A minibinder against a bacterial response regulator

The starting design was a 74-residue helical minibinder, and the modelling found no reliable way to seat it on its target, a bacterial response regulator (possibly just one domain of it). All structures and outcomes here were computed, and none was tested at the bench.

Target sequence: MASKILYIEDNPYAVQLVRDVMEIYGYELIEAYDGLTGVAVAARERPDLILMDINLPGIDGLEATSRLKASPELSYIPVIAVTANTSYGDRQRCIEAGCDGYVPKPVSIRDLMDTVRAFLVGIPSDTKTASPAPSSASASAFSAQK

Starting binder sequence: DDEWEILVEILKRLLRRLLKNGDSREEIEVNLYDQVYYAVYYVLDTKDEERRRKMQKKLEKIIEELMEELKKQQ

Predicted structure:
Amino acid sequence: MASKILYIEDNPYAVQLVRDVMEIYGYELIEAYDGLTGVAVAARERPDLILMDINLPGIDGLEATSRLKASPELSYIPVIAVTANTSYGDRQRCIEAGCDGYVPKPVSIRDLMDTVRAFLVGIPSDTKTASPAPSSASASAFSAQK
Amino acid sequence: DDEWEILVEILKRLLRRLLKNGDSREEIEVNLYDQVYYAVYYVLDTKDEERRRKMQKKLEKIIEELMEELKKQQ
Repeated sequence: MASKILYIEDNPYAVQLVRDVMEIYGYELIEAYDGLTGVAVAARERPDLILMDINLPGIDGLEATSRLKASPELSYIPVIAVTANTSYGDRQRCIEAGCDGYVPKPVSIRDLMDTVRAFLVGIPSDTKTASPAPSSASASAFSAQK
Repeated sequence: DDEWEILVEILKRLLRRLLKNGDSREEIEVNLYDQVYYAVYYVLDTKDEERRRKMQKKLEKIIEELMEELKKQQ
């Protein structure tokens, strides 16, 4: 069965774009359009990976991530932040909320899919075991974004 | 490059979905142009306005070709 990716994003054009990209690469996309719904869908569907837009209506993506990581049943799911903000403070807030990776907007299709693939295939396992050390996937995603 | 071919396939998929919805030709065309606009800013490097404009024009030309192909099939 194809890996299931949950995209939490309120812009329907972004959701449609990412869905098509994922399907072309052989992944199934499910979506949620706000943070609270995203947490509920994650609990119900148990996706293999979550793409979390940070700017969401209701609870924002950082709060949604914190709730996912606080749940013992969901904390194992990799959460990759997708955001227009690339400042050091924004990256630190993503790390503190428990994000496992980070992809800036505008999204390179190659960088997005490389990041997703790395987390689904389990390349560097020390970042996917929910270690409190800085995420090496975040470092890899940051270096790939040059 | 690979991103170009992916973007073209995305436009074709959008067209198929809009046809299933029963949208009018005008509604389909508007949605295809909106998706091109979003894809250019969501996927392409926005720092290079000339490259962005050239890519947008290429994608818009593909929309015209797809709409002409749709017309021939009806």

Each candidate was made from the running best, and every change was to the binder.

Candidate 1. V36A/V43W, both in helix 2, scored above the starting design and became the running best. The binder now had a defined pose, with W43 lying against the target's L17, V18, K105, V107 and L112, while A36 made no consistent contact. A large ring plausibly suited this mostly hydrophobic patch, though the two changes were not tested separately.

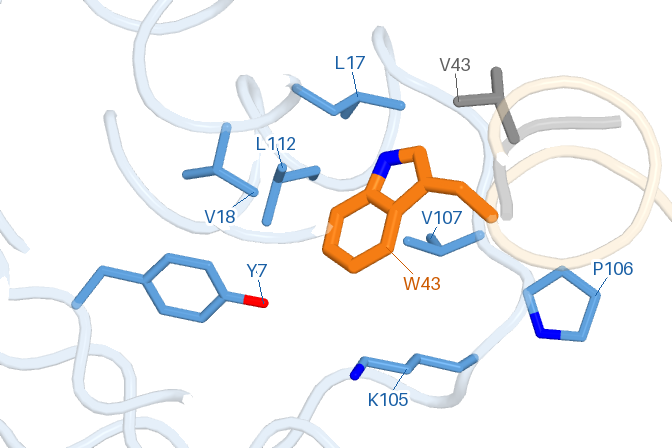
V43W beside target L17, V18, K105, V107 and L112, with the old side chain gray, the new one orange and target residues blue. Dashes in these pictures mark polar contacts in a single prediction; the text follows the consensus of the predictions, so the two can differ.

Candidate 2. R17I/D34A scored far below the running best, and the pose became uncertain. In helix 1, R17 had formed a salt bridge with target D20, despite the like charge of target R19 nearby. In helix 2, D34 had rested against target Y13 and hydrogen bonded to it. Neither replacement could make those polar interactions, and either loss may have mattered.

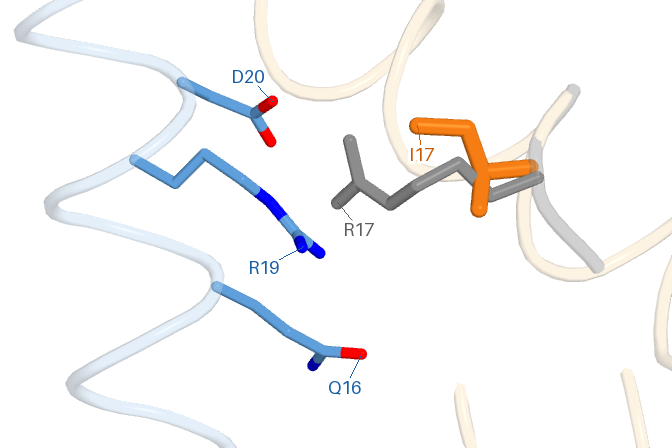
R17I laid onto the earlier design's pose, near target Q16, R19 and D20.

Candidate 3. W43I/L44H was expected to make little difference and was not kept. I43 touched target L17 and I109, covering less than the tryptophan had, and loop residue 44 stayed at the fringe near target P106. New contacts elsewhere, from binder E3 to target I109, I10 to L17 and Y42 to K105, may have compensated.

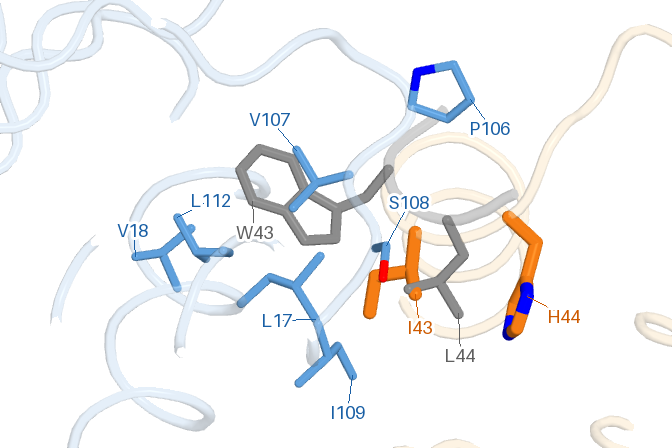
W43I and L44H near target L17, V18, P106, V107 and I109.

Candidate 4. I10A, in helix 1, was expected to help greatly and was carried forward. Isoleucine had pressed against target D20, whereas alanine only brushed L17, D20 and I24. Binder E3 gained contact with target I109, while L14 packed against target Q16 and N31 hydrogen bonded to it. Since this was the only change, removing bulk probably let the helices settle more favorably onto the target.

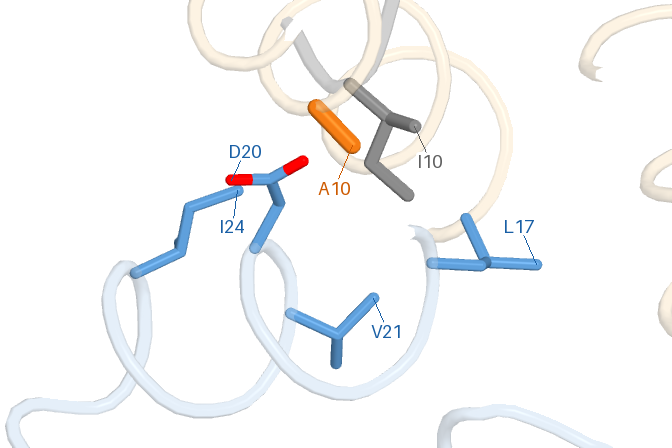
I10A facing target L17, D20, V21 and I24.

Candidate 5. E9L/W43Y scored below the running best. In helix 1, leucine touched target I24 just as glutamate had. Y43 kept target L17, V18 and V107 but lost the tryptophan's reach to I109 and L112. Binder I6 gained contact with target I24, and R13 a salt bridge with target D20. Reduced coverage at 43 was a doubtful explanation by itself, since the smaller isoleucine had been tolerated.

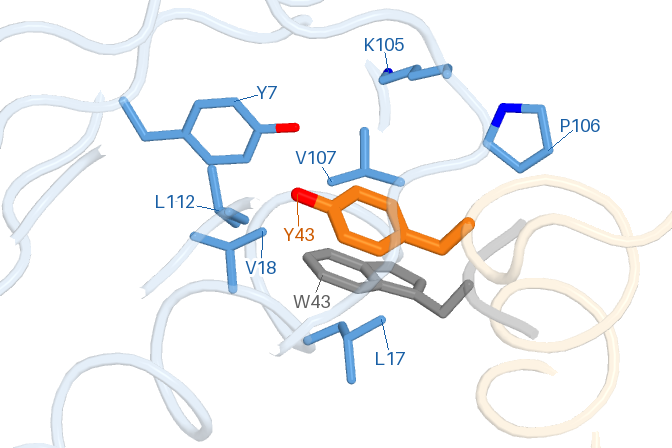
W43Y beside target L17, V18, V107 and L112.

Candidate 6. L7F/Q35H/W43Q was expected to hurt badly, and no dependable pose remained. L7, in helix 1, had sat against target L17 and I109, where a phenyl ring may have been too bulky. Q35, in helix 2, had hydrogen bonded to target Q16 and the backbone of Y13, a geometry histidine might not match. W43Q put a polar amide on a hydrophobic patch. Any of these could have contributed.

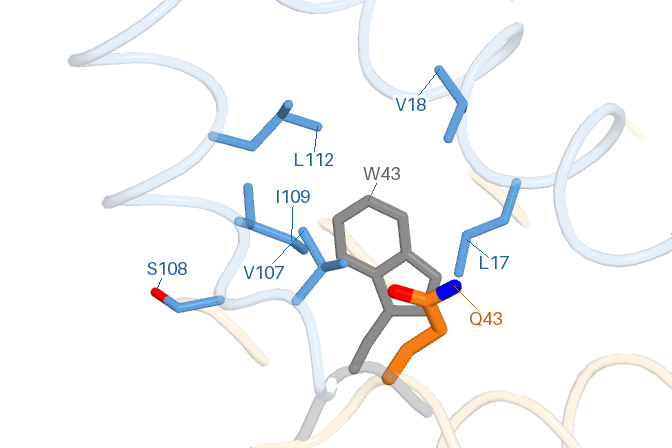
W43Q laid onto the earlier design's pose, near target L17, V18, V107, I109 and L112.

Candidate 7. A10V/R17D fell far below the running best. Valine pressed on target L17 and D20, which alanine had only grazed. D17 lost the salt bridge to target D20, with which it now shared a negative charge. Binder L14 and N31 lost their contacts with target Q16, and Q35 its bond to the Y13 backbone. Crowding, charge reversal or both may have displaced the binder.

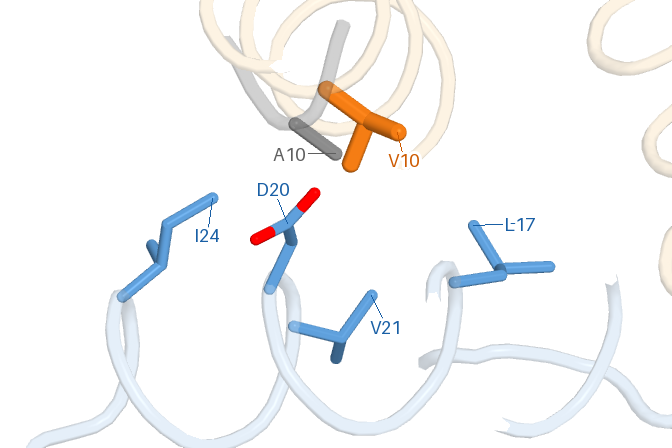
A10V facing target L17, D20, V21 and I24.

Candidate 8. E3I/A10L also scored far below the running best, leaving the binder's placement unresolved. Near the start of helix 1, E3 had hydrogen bonded to target S108 and the backbone of I109 and R110. A carboxylate suits the exposed backbone amides at the start of a target helix, and isoleucine cannot accept such bonds. Leucine meanwhile restored bulk at 10, so the blame could not be divided.

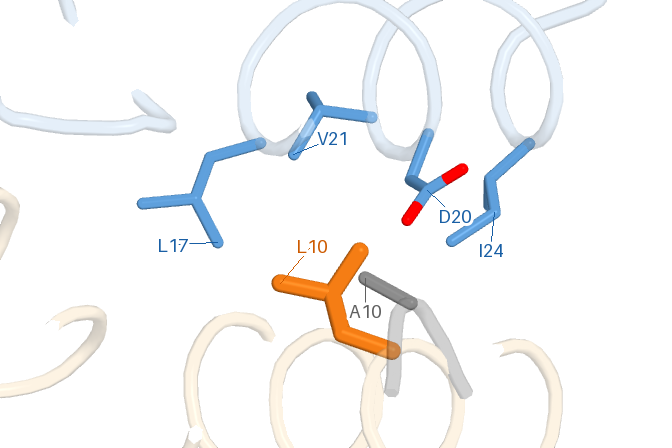
A10L facing target L17, D20, V21 and I24.

Candidate 9. E9A/D34E was expected to hurt. Alanine kept only a faint contact with target I24. The longer E34 still lay against target Y13 but lost aspartate's hydrogen bond, and binder Q35 stopped packing on that tyrosine. These losses apparently outweighed a salt bridge from binder R13 to target D20 and new packing of Q35 on target L17 and Y38 on target N11.

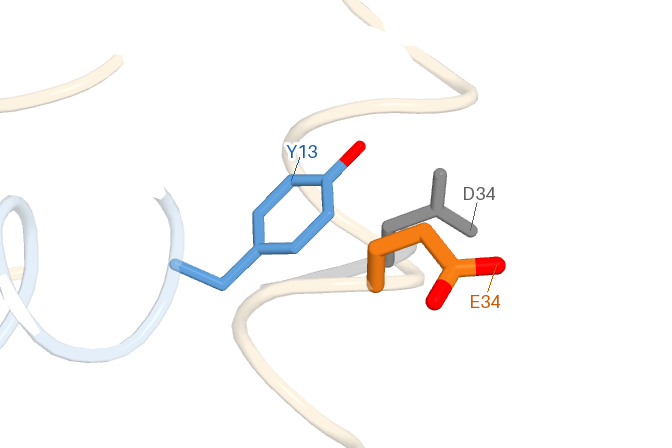
D34E beside target Y13.

Candidate 10. For E3L/R13K/R17P, all in helix 1, the score was far below the running best, and the pose was unreliable. Leucine removed E3's hydrogen-bonding group. R13 had lain across target D20 and I24 and paired with E23, and lysine at least kept its charge. Proline removed the charge that paired with target D20 and probably disturbed the helix as well.

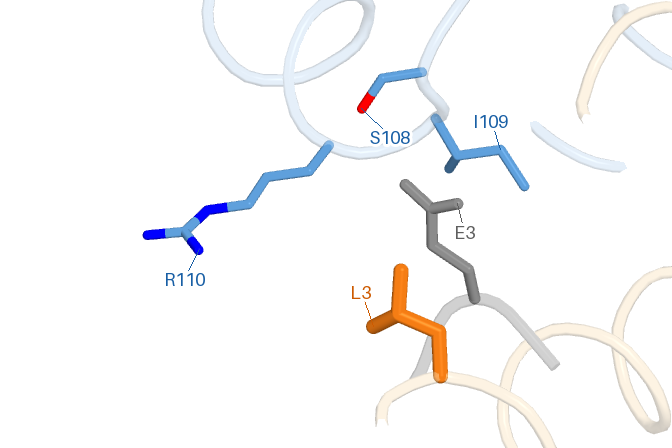
E3L laid onto the earlier design's pose, near target S108, I109 and R110.

Candidate 11. Y42F/W43T, in helix 2, was expected to help and became the running best. Y42 had only skimmed target P106, but F42 packed against L17, V18 and V107 and made a backbone-to-backbone hydrogen bond with V107. T43 retained only target I109. Position 42 had thus taken over much of the tryptophan's patch, perhaps because threonine made room and phenylalanine had no hydroxyl to bury. Binder Q35 and Y38 also gained packing on target L17 and N11, respectively.

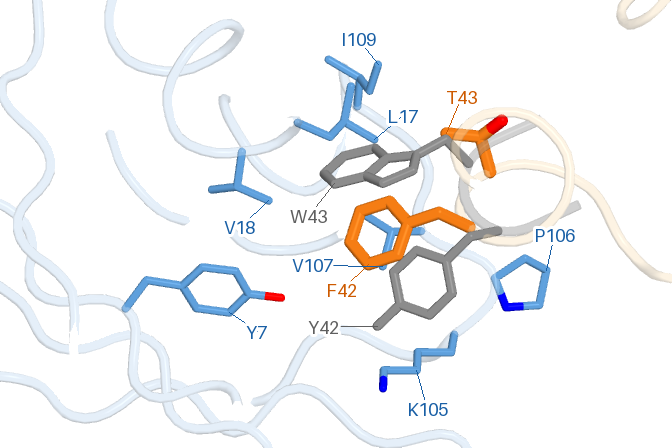
Y42F and W43T near target L17, V18, P106, V107 and I109.

Candidate 12. R13V/N31K/Y38F scored above the running best and replaced it. V13 kept arginine's packing on target D20 and I24, while K31, in helix 2, gave up the hydrogen bond to target Q16. Further along that helix, F38 kept target N11, Y13 and A14 and added L17, possibly fitting better without the hydroxyl. Binder E3 gained a bond to the target's R110 backbone, although L7 left target I109 and Q35 left target L17. No single change could be credited.

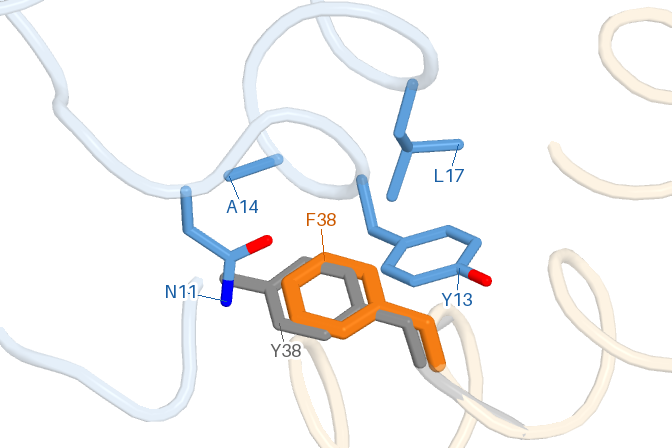
Y38F beside target N11, Y13, A14 and L17.

Candidate 13. F38V alone was expected to hurt severely. The ring had spanned target N11, Y13, A14 and L17, whereas valine reached only Y13. Binder Q35 shifted toward target L17, losing its bond to the Y13 backbone and its packing on Q16. New contacts from binder V13 and R17 to target E23 did not compensate, suggesting that this site needed the ring's size and reach.

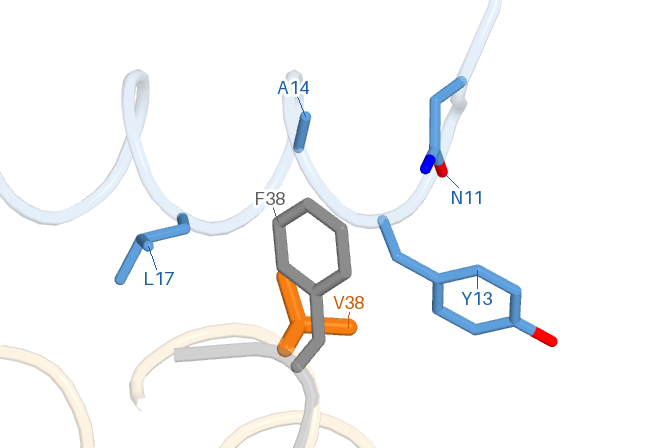
F38V beside target N11, Y13, A14 and L17.

Candidate 14. K20R, in helix 1, scored about level with the running best and was not adopted. Neither side chain engaged the target consistently, as might be expected for a neutral swap of positive residues outside the interface.

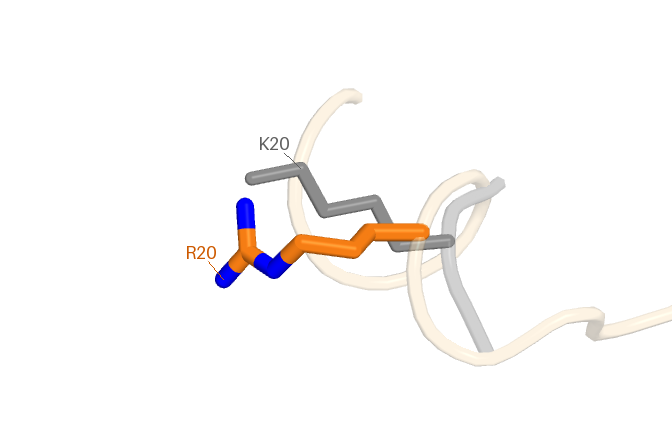
K20R, with no target residue close enough to be drawn.

Candidate 15. D23K/D45P, both in loops, was expected neither to help nor to hurt, so the running best stood. Position 23 had no lasting target contact before or after. Proline at 45 turned a glancing contact with target P106 into real packing, but binder A39 lost target L17, and the two effects may have cancelled.

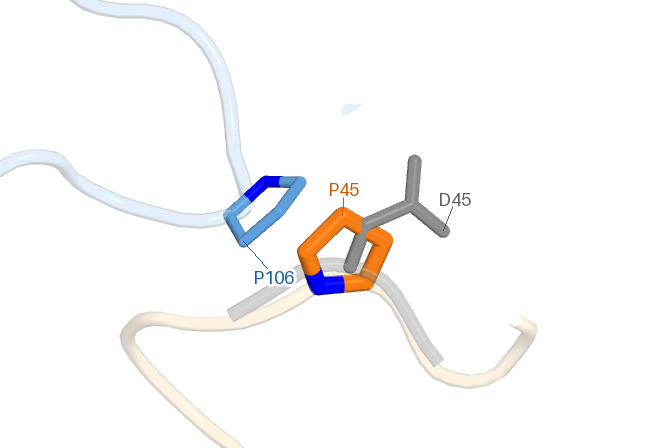
D45P beside target P106.

Candidate 16. D2S/E9Q/A10L, all in helix 1, scored far below the running best. Serine lost D2's salt bridge with target R110, while Q9 kept the contact with target I24. L10 pressed against target L17, D20, V21 and I24, all of which alanine had only grazed. Binder E3 lost its bond to the R110 backbone, and A39 its contact with target L17. Leucine may have wedged the surfaces apart, though the lost salt bridge could also have mattered.

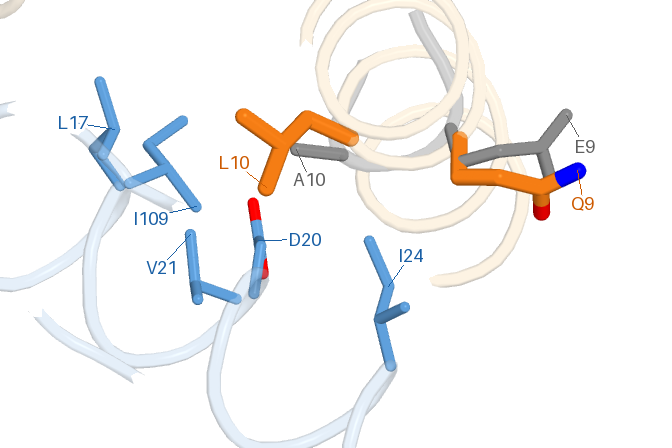
A10L and E9Q near target L17, D20, V21, I24 and I109.

The best design overall was candidate 12, carrying I10A/R13V/N31K/V36A/Y38F/Y42F/V43T relative to the start. It scored far above the starting design, and its interface was predicted with confidence.

Final binder sequence: DDEWEILVEALKVLLRRLLKNGDSREEIEVKLYDQAYFAVYFTLDTKDEERRRKMQKKLEKIIEELMEELKKQQ

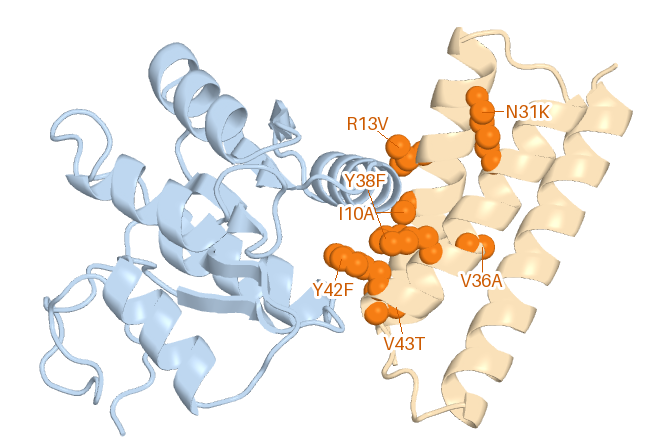
The final complex, with the target pale blue, the binder pale orange and side chains that differ from the start as orange spheres.

The predictions favored covering the target's helix from Y13 to I24 and the neighboring stretch from V107 to R110. Binder helix 2 supplied the main hydrophobic contacts: F38 over target N11, Y13, A14 and L17, and F42 over L17, V18 and V107, with the smaller T43 against I109. In helix 1 they favored a small residue at 10, where alanine gave a large gain on its own, with binder I6 against target I109 and E9 and V13 against I24.

Around this core, the favored designs kept polar partners: binder D2 for target R110, E3 for S108 and the backbone of I109 and R110, R17 for D20, and Q35 for Q16 and the Y13 backbone, along with D34 against Y13. Every candidate that replaced one of these scored lower, though always alongside other changes. The predictions argued most clearly against bulk at 10 and shrinking the ring at 38, and more tentatively against hydrophobic residues at 3 or losing the positive charge at 17. Changes at binder positions 20 and 23, away from the interface, brought no evident gain.